# An antibody meets a biotin/lipoyl-binding carrier protein

The surface this antibody covered was a stretch of strands and loops on a bacterial biotin/lipoyl-binding carrier protein, where acidic side chains lay among methionines, isoleucines and a tryptophan.

Target sequence: MTEVKAELVGNVWKITAKPGDQVAEDDVLMILESMKMEIPVTAPRAGRVSEIRVKETEVVKEGQVLVVLE

Starting antibody Fv: VH: QVQLVQSGAEVKKPGSSVKVSCKASGYTFTSYNMHWVRQAPGQGLEWIGVISIRLDSAAYNQKFKGRATITADKSTSTAYMELSSLRSEDTAVYYCARDFYSTRPGVRQSYVWGQGTLVTVSS VL: QIQLTQSPSSLSASVGDRVTITCSASSSVKYIYWYQQKPGKAPKAWIYKTSKLASGVPSRFSGSGSGTDYTLTISSLQPEDFATYYCQQFNYSSSTFGGGTKVEIK

Folding the sequences together gives this model.
């Protein structure tokens, strides 16, 4: 299991991954907005998306788990 | 095919301004940030700034703050960089470059560069 | 603003040599990106996120490092590797490039 964490504070603008999706390394899982810039959250490895732990519009903190890959 | 096509070479006098265009095709223009980078003859790469197309929000290298303006026109998929109060040391090739990241699953990440625009500042 | 210092500024090496280029940051960065540029051409993305090869980049290239010290290595230099290599850092609203390393083939 791999936890994909926010690298900085921001809000979730768009979640592109869904539970059950098979993703490749570097696939974009969601986009955050921070400092008036768009920041992609990408898969650190290939795997199946087990869980999306956040919702669009939610404010997230650095280190917060966003996605779980199995 | 992803392409960034820039406007043609320009010759400018000191004190004037230049506006370089960068027309994007082959991808969703609003899904990537756009960077501007320049290279003086025989020199290295220098980052000017970046724009989030979707947010219409730009950030700049402090060196160019007050002189550079980065904008975009979503309807024509075209980004612009304007540099004012030109000096001879602004003579360079100016590049637009699409940011590394895509929102589409399975698409390889790549930083795509325009062909460059030579701006020559001379009296 | 984070400064990147590349070393060496230029080098000359023979086909088959192992070549290592360094990029040192003035403060800790999370990732370094590398670009290859041939004379008269726009730069090309080469290595992203420190160690990942861009599409089409030969496996003789590798990247490594963390914190302030990063490297690009060519395990067996080939004639087509003649180019200038640049490192870059960015944090989504700011970026800097290293000064470049020119690789010449003997």
């Amino acid at each position: 299991m791999t936890e994909v964490k926010a690298e900085l504070v921001g809000n979730v603008w768009k979640i592109t991954a869904k539970p059950g999706d098979q993703v490749a390394e570097d696939d974009v899982l969601m986009i955050l907005e921070s400092m008036k810039m768009e920041i992609p959250v990408t898969a650190p490895r290939a795997g199946r998306v087990s869980e999306i732990r956040v919702k669009e519009t939610e404010v997230v903190k650095e280190g917060q788990v966003l996605v779980v890959l199995e | 095919q992803v392409q960034l096509v820039q406007s043609g070479a320009e010759v400018k006098k000191p004190g004037s301004s230049v506006k370089v265009s960068c027309k994007a095709s082959g991808y969703t223009f609003t899904s990537y940030n756009m960077h501007w980078v320049r290279q003086a003859p025989g020199q290295g790469l220098e980052w000017i700034g970046v724009i989030s197309i979707r947010l219409d929000s730009a950030a700049y290298n402090q060196k160019f703050k007050g002189r550079a303006t980065i904008t975009a026109d979503k309807s024509t998929s075209t980004a612009y960089m304007e540099l004012s109060s030109l000096r001879s040391e602004d003579t360079a090739v100016y590049y637009c470059a699409r940011d590394f990241y895509s929102t589409r699953p399975g698409v390889r990440q790549s930083y795509v560069w325009g062909q460059g625009t030579l701006v020559t500042v001379s009296s | 603003q984070i400064q990147l210092t590349q070393s060496p500024s230029s080098l000359s090496a023979s086909v088959g040599d192992r070549v290592t280029i360094t990029c040192s940051a003035s403060s800790s960065v999370k990732y370094i990106y590398w670009y290859q540029q041939k004379p008269g051409k726009a730069p090309k993305a080469w290595i992203y996120k420190t160690s990942k090869l861009a599409s089409g980049v030969p496996s003789r290239f590798s990247g490594s490092g963390s914190g302030t010290d990063y490297t690009l290595t060519i395990s067996s230099l080939q004639p087509e590797d003649f180019a200038t290599y640049y490192c870059q850092q960015f944090n989504y609203s700011s970026s800097t490039f290293g000064g470049g390393t020119k690789v010449e083939i003997k």

Binder residues carry H: or L: for the heavy or light chain, numbered sequentially along each, and target residues have no prefix. All structures and outcomes here were computed, not measured. A script chose the substitutions, building each candidate on the running best.

## The heavy-chain loops and CDR-L2

The first candidate made H:V107H in CDR-H3, where valine had no lasting contact with the target. Against the running best, predicted binding was about equivalent. Histidine found no steady partner either, and valine stayed.

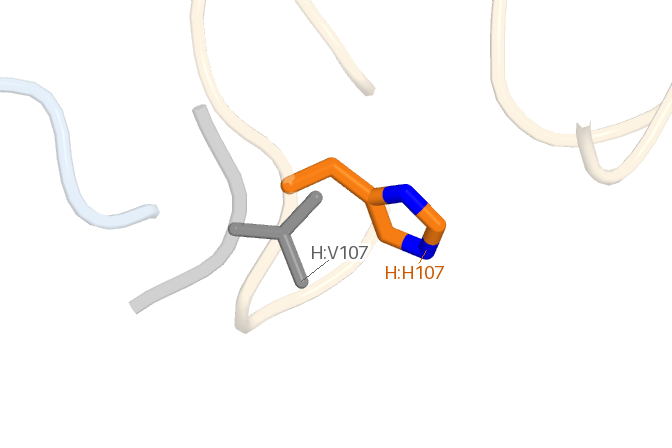
H:V107H, with the old side chain gray and the new one orange; target residues, blue in close-ups, are too distant to appear here. Each close-up shows one of several predicted models, with close polar atoms joined by dashes; the description keeps to bonds found in a majority of the models.

Next came H:R54F, H:S57W and L:K52M. In CDR-H2, H:R54 had rested against W13 and formed salt bridges with E33 and E38, while H:S57 hydrogen-bonded to the K36 backbone. L:K52, in CDR-L2, had paired with E25 and D26. Together, the substitutions were a large setback for predicted binding. No reliable pose emerged, so lost charge pairing was only a plausible explanation. All three were dropped.

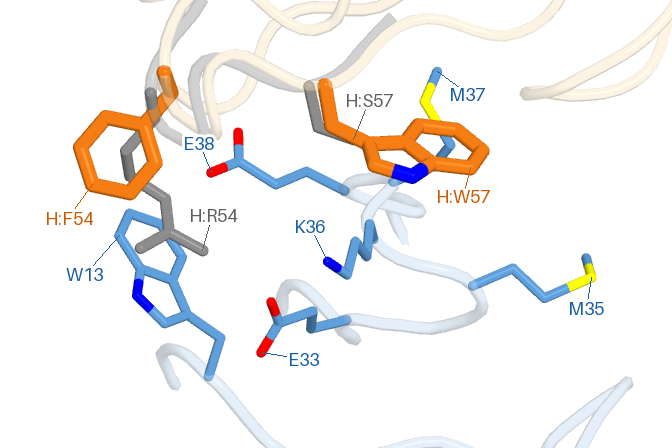
H:R54F and H:S57W near target W13, E33, K36 and E38.

## Around M37 and E38

L:S93F replaced a CDR-L3 serine that only grazed M35 and M37. With it, the complex was predicted to be more stable. Phenylalanine lay against L8, S34 and both methionines, probably covering a greasy patch that serine was too small to fill. It was kept.

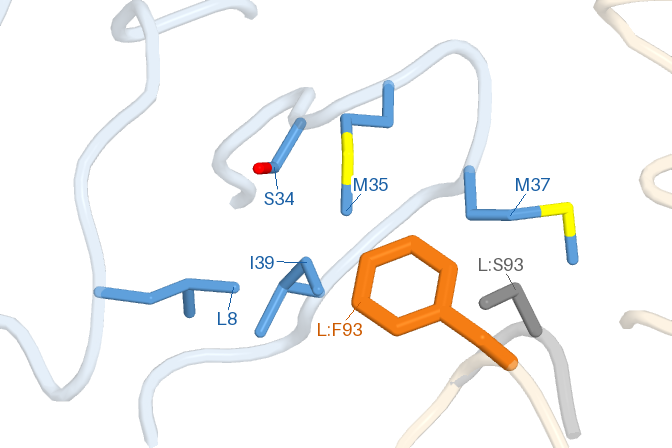
L:S93F beside target L8, S34, M35 and M37.

H:V50I and H:T103L changed a CDR-H2 valine touching M37 and a CDR-H3 threonine touching I31 and E38. The modelled binder was likely tighter than the running best, and both went forward. Isoleucine kept M37, leucine added P40, and H:N33 and H:Q109 gained hydrogen bonds to the backbones of E38 and D26, respectively. Fuller packing may have helped, but neither substitution was tested alone.

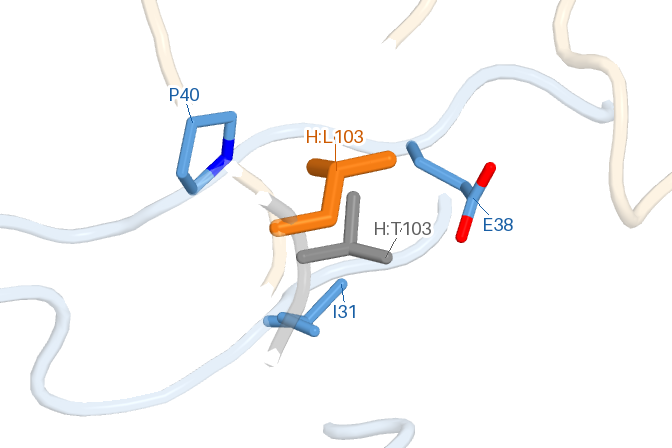
H:T103L with target I31, E38 and P40.

H:N33Q then lengthened the CDR-H1 asparagine bonded to the E38 backbone. In this binder, it boosted predicted binding and was retained. Glutamine preserved the bond and also leaned against E38, suggesting that one extra methylene let a slender amide fit more snugly.

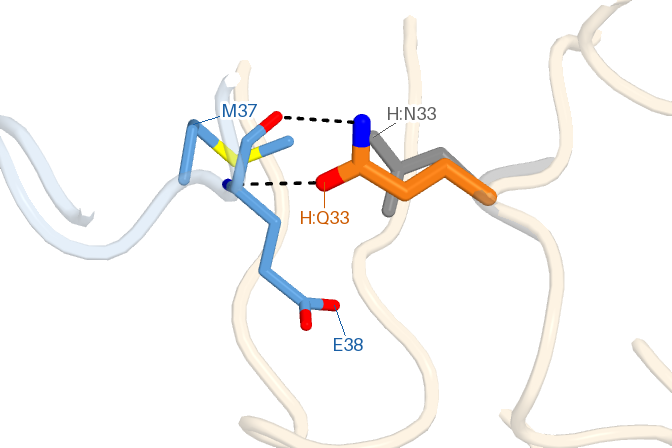
H:N33Q next to target M37 and E38.

H:Q33Y exchanged that glutamine, with its hold on E38, for an aromatic ring. What it produced was far weaker predicted binding. Tyrosine maintained both interactions, but H:I50 lost its packing with M37, H:S52 with E38, and H:L55 with E33. The ring probably crowded the neighbouring CDR-H2, and glutamine stayed.

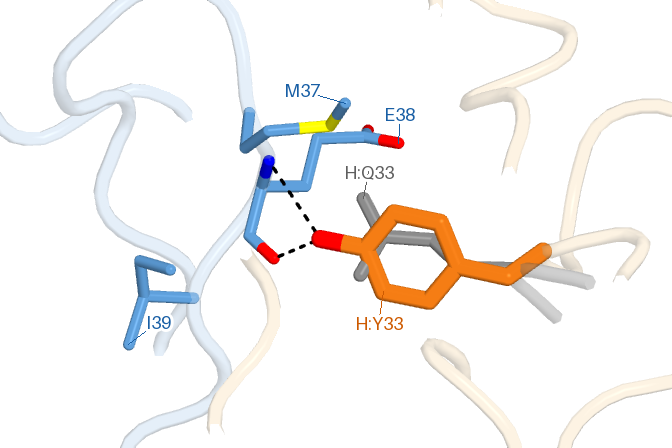
H:Q33Y alongside target M37, E38 and I39.

H:L55F and L:F93H altered the leucine lying across E33, K36, M37 and E38, and the phenylalanine covering L8, S34, M35 and M37. Compared with the running best, computed binding was about the same. H:F55 added W13, while L:H93 gave up L8 and hydrogen-bonded to the S34 backbone. H:R54 also lost its bridge to E33. Gains and losses may have cancelled, and neither substitution was adopted.

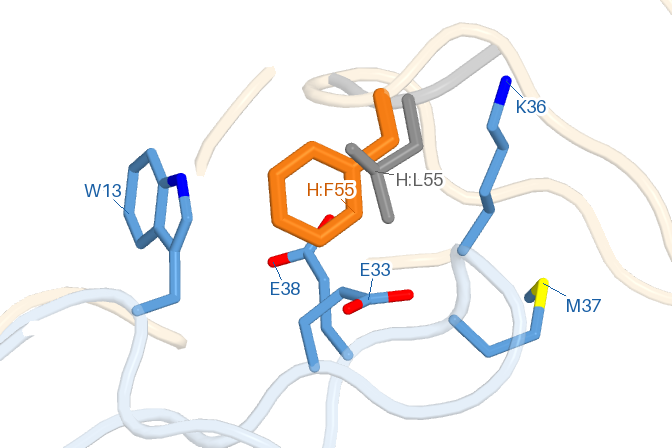
H:L55F among target W13, E33, K36, M37 and E38.

## CDR-H3 and the target's strands

H:F100P, H:L103T and H:R104E arrived together. Of the old residues, only H:L103 had steady contacts, with I31, E38 and P40. Introduced into this binder, the trio improved predicted binding and became part of the running best.

The restored threonine now met W13, K14, T16 and I31, and H:Y101 gained a hydrogen bond to D26 and contact with V28. Neither H:P100 nor H:E104 engaged the target steadily. Since proline restricts the backbone, a reshaped loop was a reasonable inference, though no single substitution could take credit.

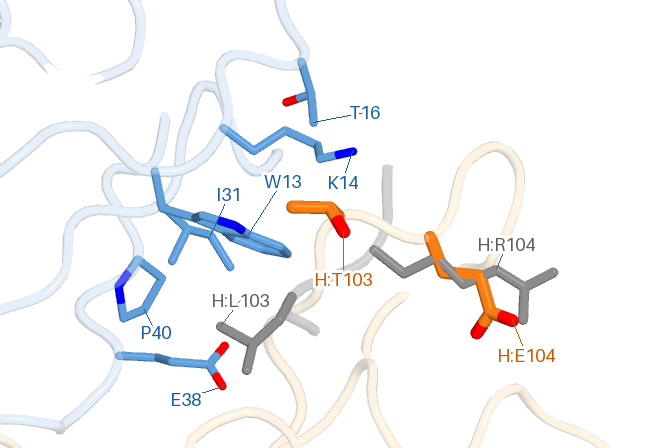
H:L103T and H:R104E, with target W13, K14, T16, I31, E38 and P40.

## The methionine patch and the acidic loops

L:F93D put a carboxylate where phenylalanine had covered L8, S34, M35 and M37. With aspartate there, the complex was expected to be less stable. Only the M35 contact survived, probably because a short, charged group suited this largely nonpolar patch poorly. Phenylalanine stayed.

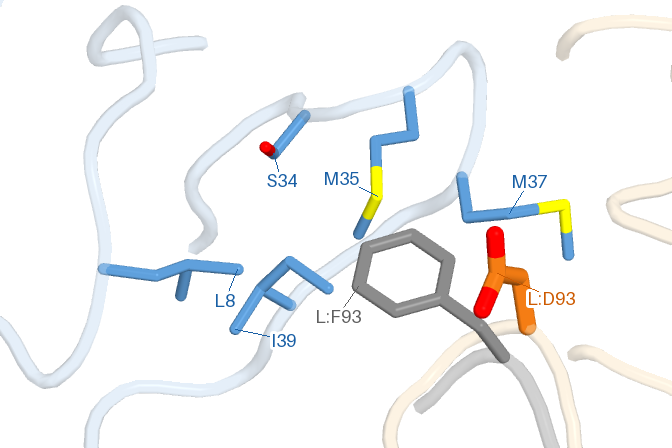
L:F93D near target L8, S34, M35 and M37.

The following candidate combined H:L55E, H:A58M and the framework substitution L:Y48H. The leucine had touched E33, K36 and M37, while the alanine merely brushed M37 and the tyrosine D26. The binder was predicted to be far looser and was set aside. H:E55 sat close to the like-charged E33, which lost its bridge to H:R54. H:M58 still only skimmed M37, and L:H48 had no steady partner. Repulsion seemed a likely contributor, although it was not isolated.

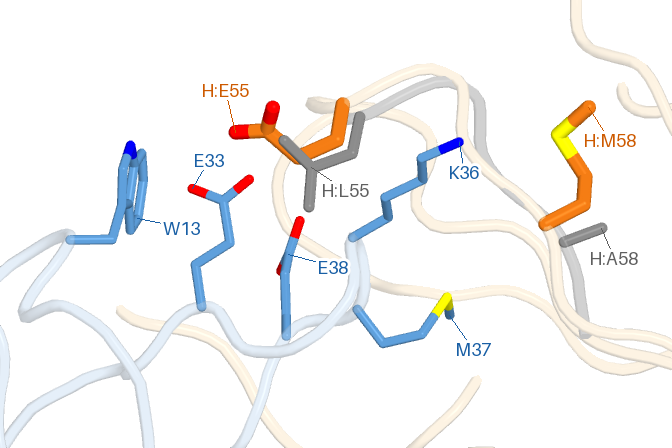
H:L55E and H:A58M around target E33, K36, M37 and E38.

L:K49S shortened a CDR-L2 lysine that formed a salt bridge with D26 and a hydrogen bond with T42. This reduced predicted binding, so lysine remained. Serine touched and hydrogen-bonded to D26, apparently too little to replace both the charge pair and the link to T42.

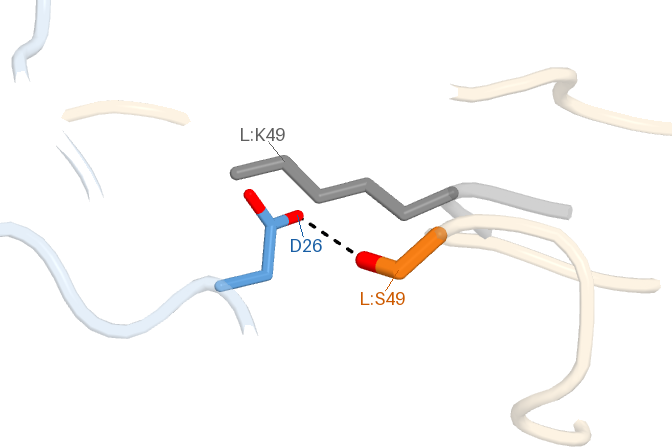
L:K49S by target D26, with the old binder laid onto the new pose.

H:S102R and L:F93Y changed a CDR-H3 serine at the fringe of V28 and I31, and the ring on the methionine patch. What the pair produced was much weaker modelled binding, and it was discarded. Arginine made only glancing contacts, while tyrosine retained just M35. Its hydroxyl may have been hard to accommodate, but the bulky, charged arginine could also have mattered.

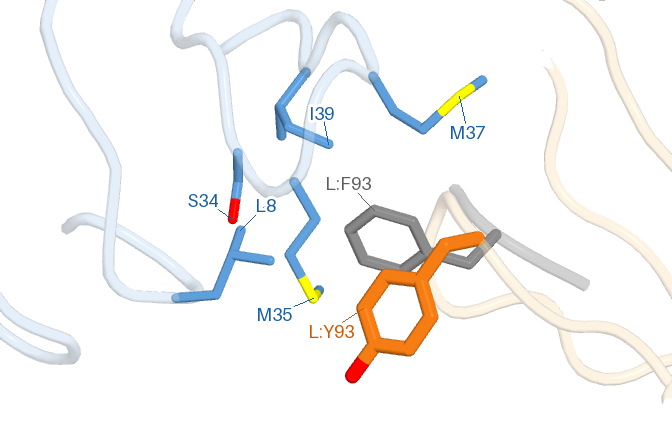
L:F93Y with target L8, S34, M35 and M37.

L:Y92M removed a CDR-L3 tyrosine that hydrogen-bonded to E7 and lay against E7, I39 and P40. Against the running best, predicted binding was far weaker. Methionine reached L8 and kept I39 but lost E7 and P40, suggesting that a flexible nonpolar chain could not stand in for a ring and hydroxyl. Tyrosine stayed.

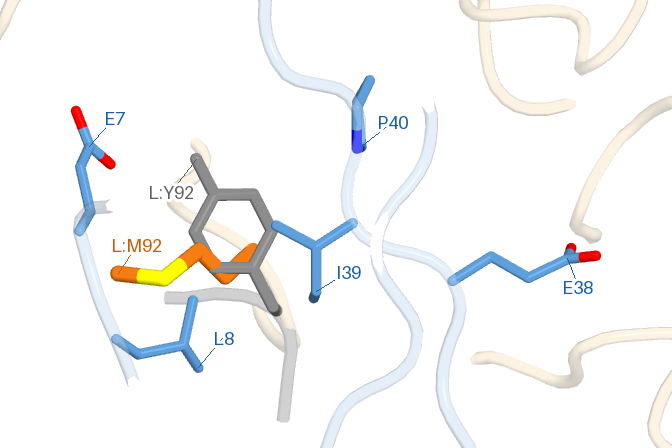
L:Y92M beside target E7, L8, I39 and P40.

L:Y92E put an acid in place of that same tyrosine on E7, I39 and P40. It was a major setback for computed binding and was also rejected. Glutamate touched L8 and I39, as methionine had, and brought negative charge near E7. Repulsion was possible, but the shared loss of tyrosine's contacts could explain both results.

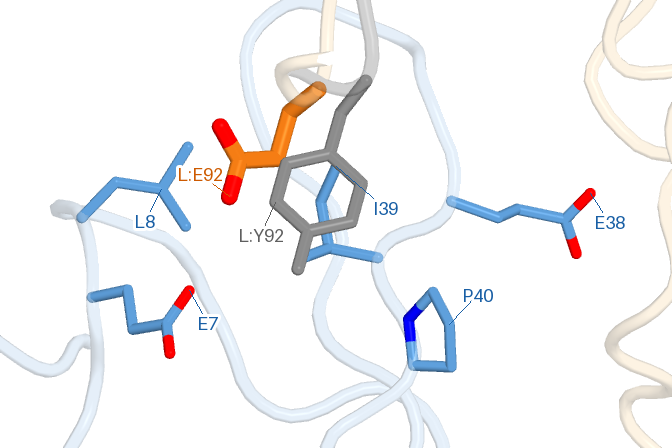
L:Y92E near target E7, L8, I39 and P40.

## The heavy chain across P40 and W13

H:Q33F replaced the glutamine that nestled against E38 and bonded to its backbone. With phenylalanine, the complex was predicted to be far less stable, so glutamine remained. The ring touched E38 and P40 without the hydrogen bond, and the same CDR-H2 contacts vanished as with H:Q33Y. Because tyrosine had kept the bond and still fared badly, bulk was the likelier common cause.

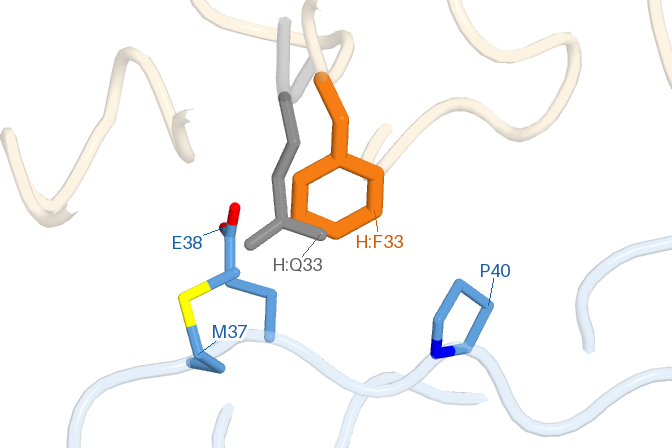
H:Q33F alongside target M37, E38 and P40.

H:A58V and H:Y101W enlarged the alanine skimming M37 and the tyrosine that bonded to D26 while touching V28, P40 and T42. The modelled binder was likely looser than the running best, and neither was kept. Valine still hardly reached M37. Tryptophan lay against D26, P40 and T42 but lost V28 and the hydrogen bond, which may have accounted for the decline.

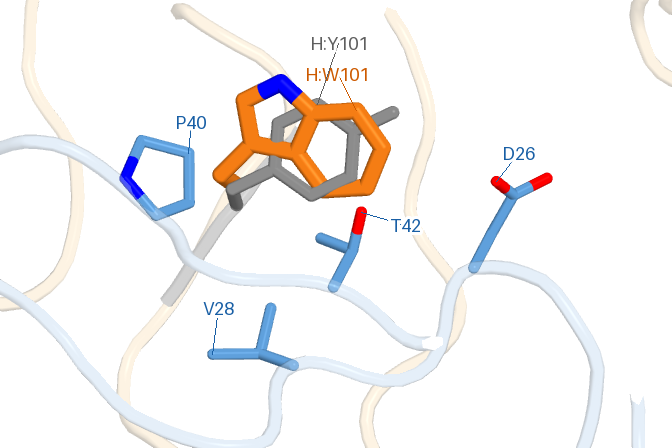
H:Y101W among target D26, V28, P40 and T42.

H:R54W replaced the arginine resting on W13 and bridging to E33 and E38. In this binder, it sharply reduced predicted binding and was dropped. Tryptophan kept W13 but could form neither salt bridge, suggesting that positive charge mattered here, consistent with the earlier candidate containing H:R54F.

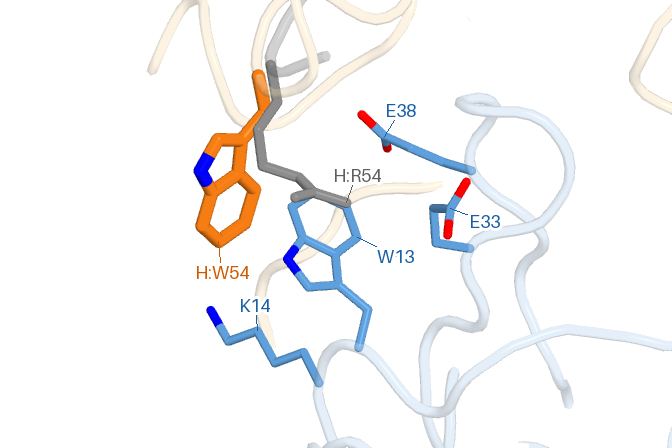
H:R54W with target W13, K14, E33 and E38.

## The whole interface

The overall best design carried H:N33Q, H:V50I, H:F100P, H:R104E and L:S93F, with H:T103 back to its starting identity. It had a confidently modelled interface and far better predicted binding than the start.

Final sequences: VH: QVQLVQSGAEVKKPGSSVKVSCKASGYTFTSYQMHWVRQAPGQGLEWIGIISIRLDSAAYNQKFKGRATITADKSTSTAYMELSSLRSEDTAVYYCARDPYSTEPGVRQSYVWGQGTLVTVSS VL: QIQLTQSPSSLSASVGDRVTITCSASSSVKYIYWYQQKPGKAPKAWIYKTSKLASGVPSRFSGSGSGTDYTLTISSLQPEDFATYYCQQFNYFSSTFGGGTKVEIK

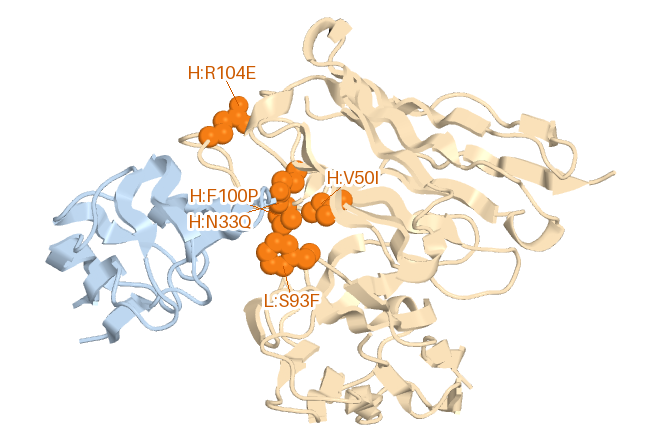
The final complex, with the target pale blue, the binder pale orange and side chains that differ from the start as orange spheres.

The predictions favored positive charges facing the target's acids: H:R54 at E33 and E38, and L:K49 at D26. They favored nonpolar cover around M37, supplied by L:F93, H:I50 and H:L55, although a candidate with histidine at L:93 and phenylalanine at H:55 held level. Where packing and hydrogen bonding were both available, they preferred side chains that did both: tyrosine at L:92 for E7, a slim glutamine at H:33 for E38 and, less certainly, tyrosine at H:101 for D26. The CDR-H3 combination that set H:T103 against W13, K14, T16 and I31 was supported only as a group.

The substitutions to avoid, by the same predictions, were aromatic rings at H:33, acids at L:92 or L:93, and loss of the charge at H:54 or L:49. An acid at H:55 and tyrosine at L:93 were also suspect, though each was tried only alongside other substitutions.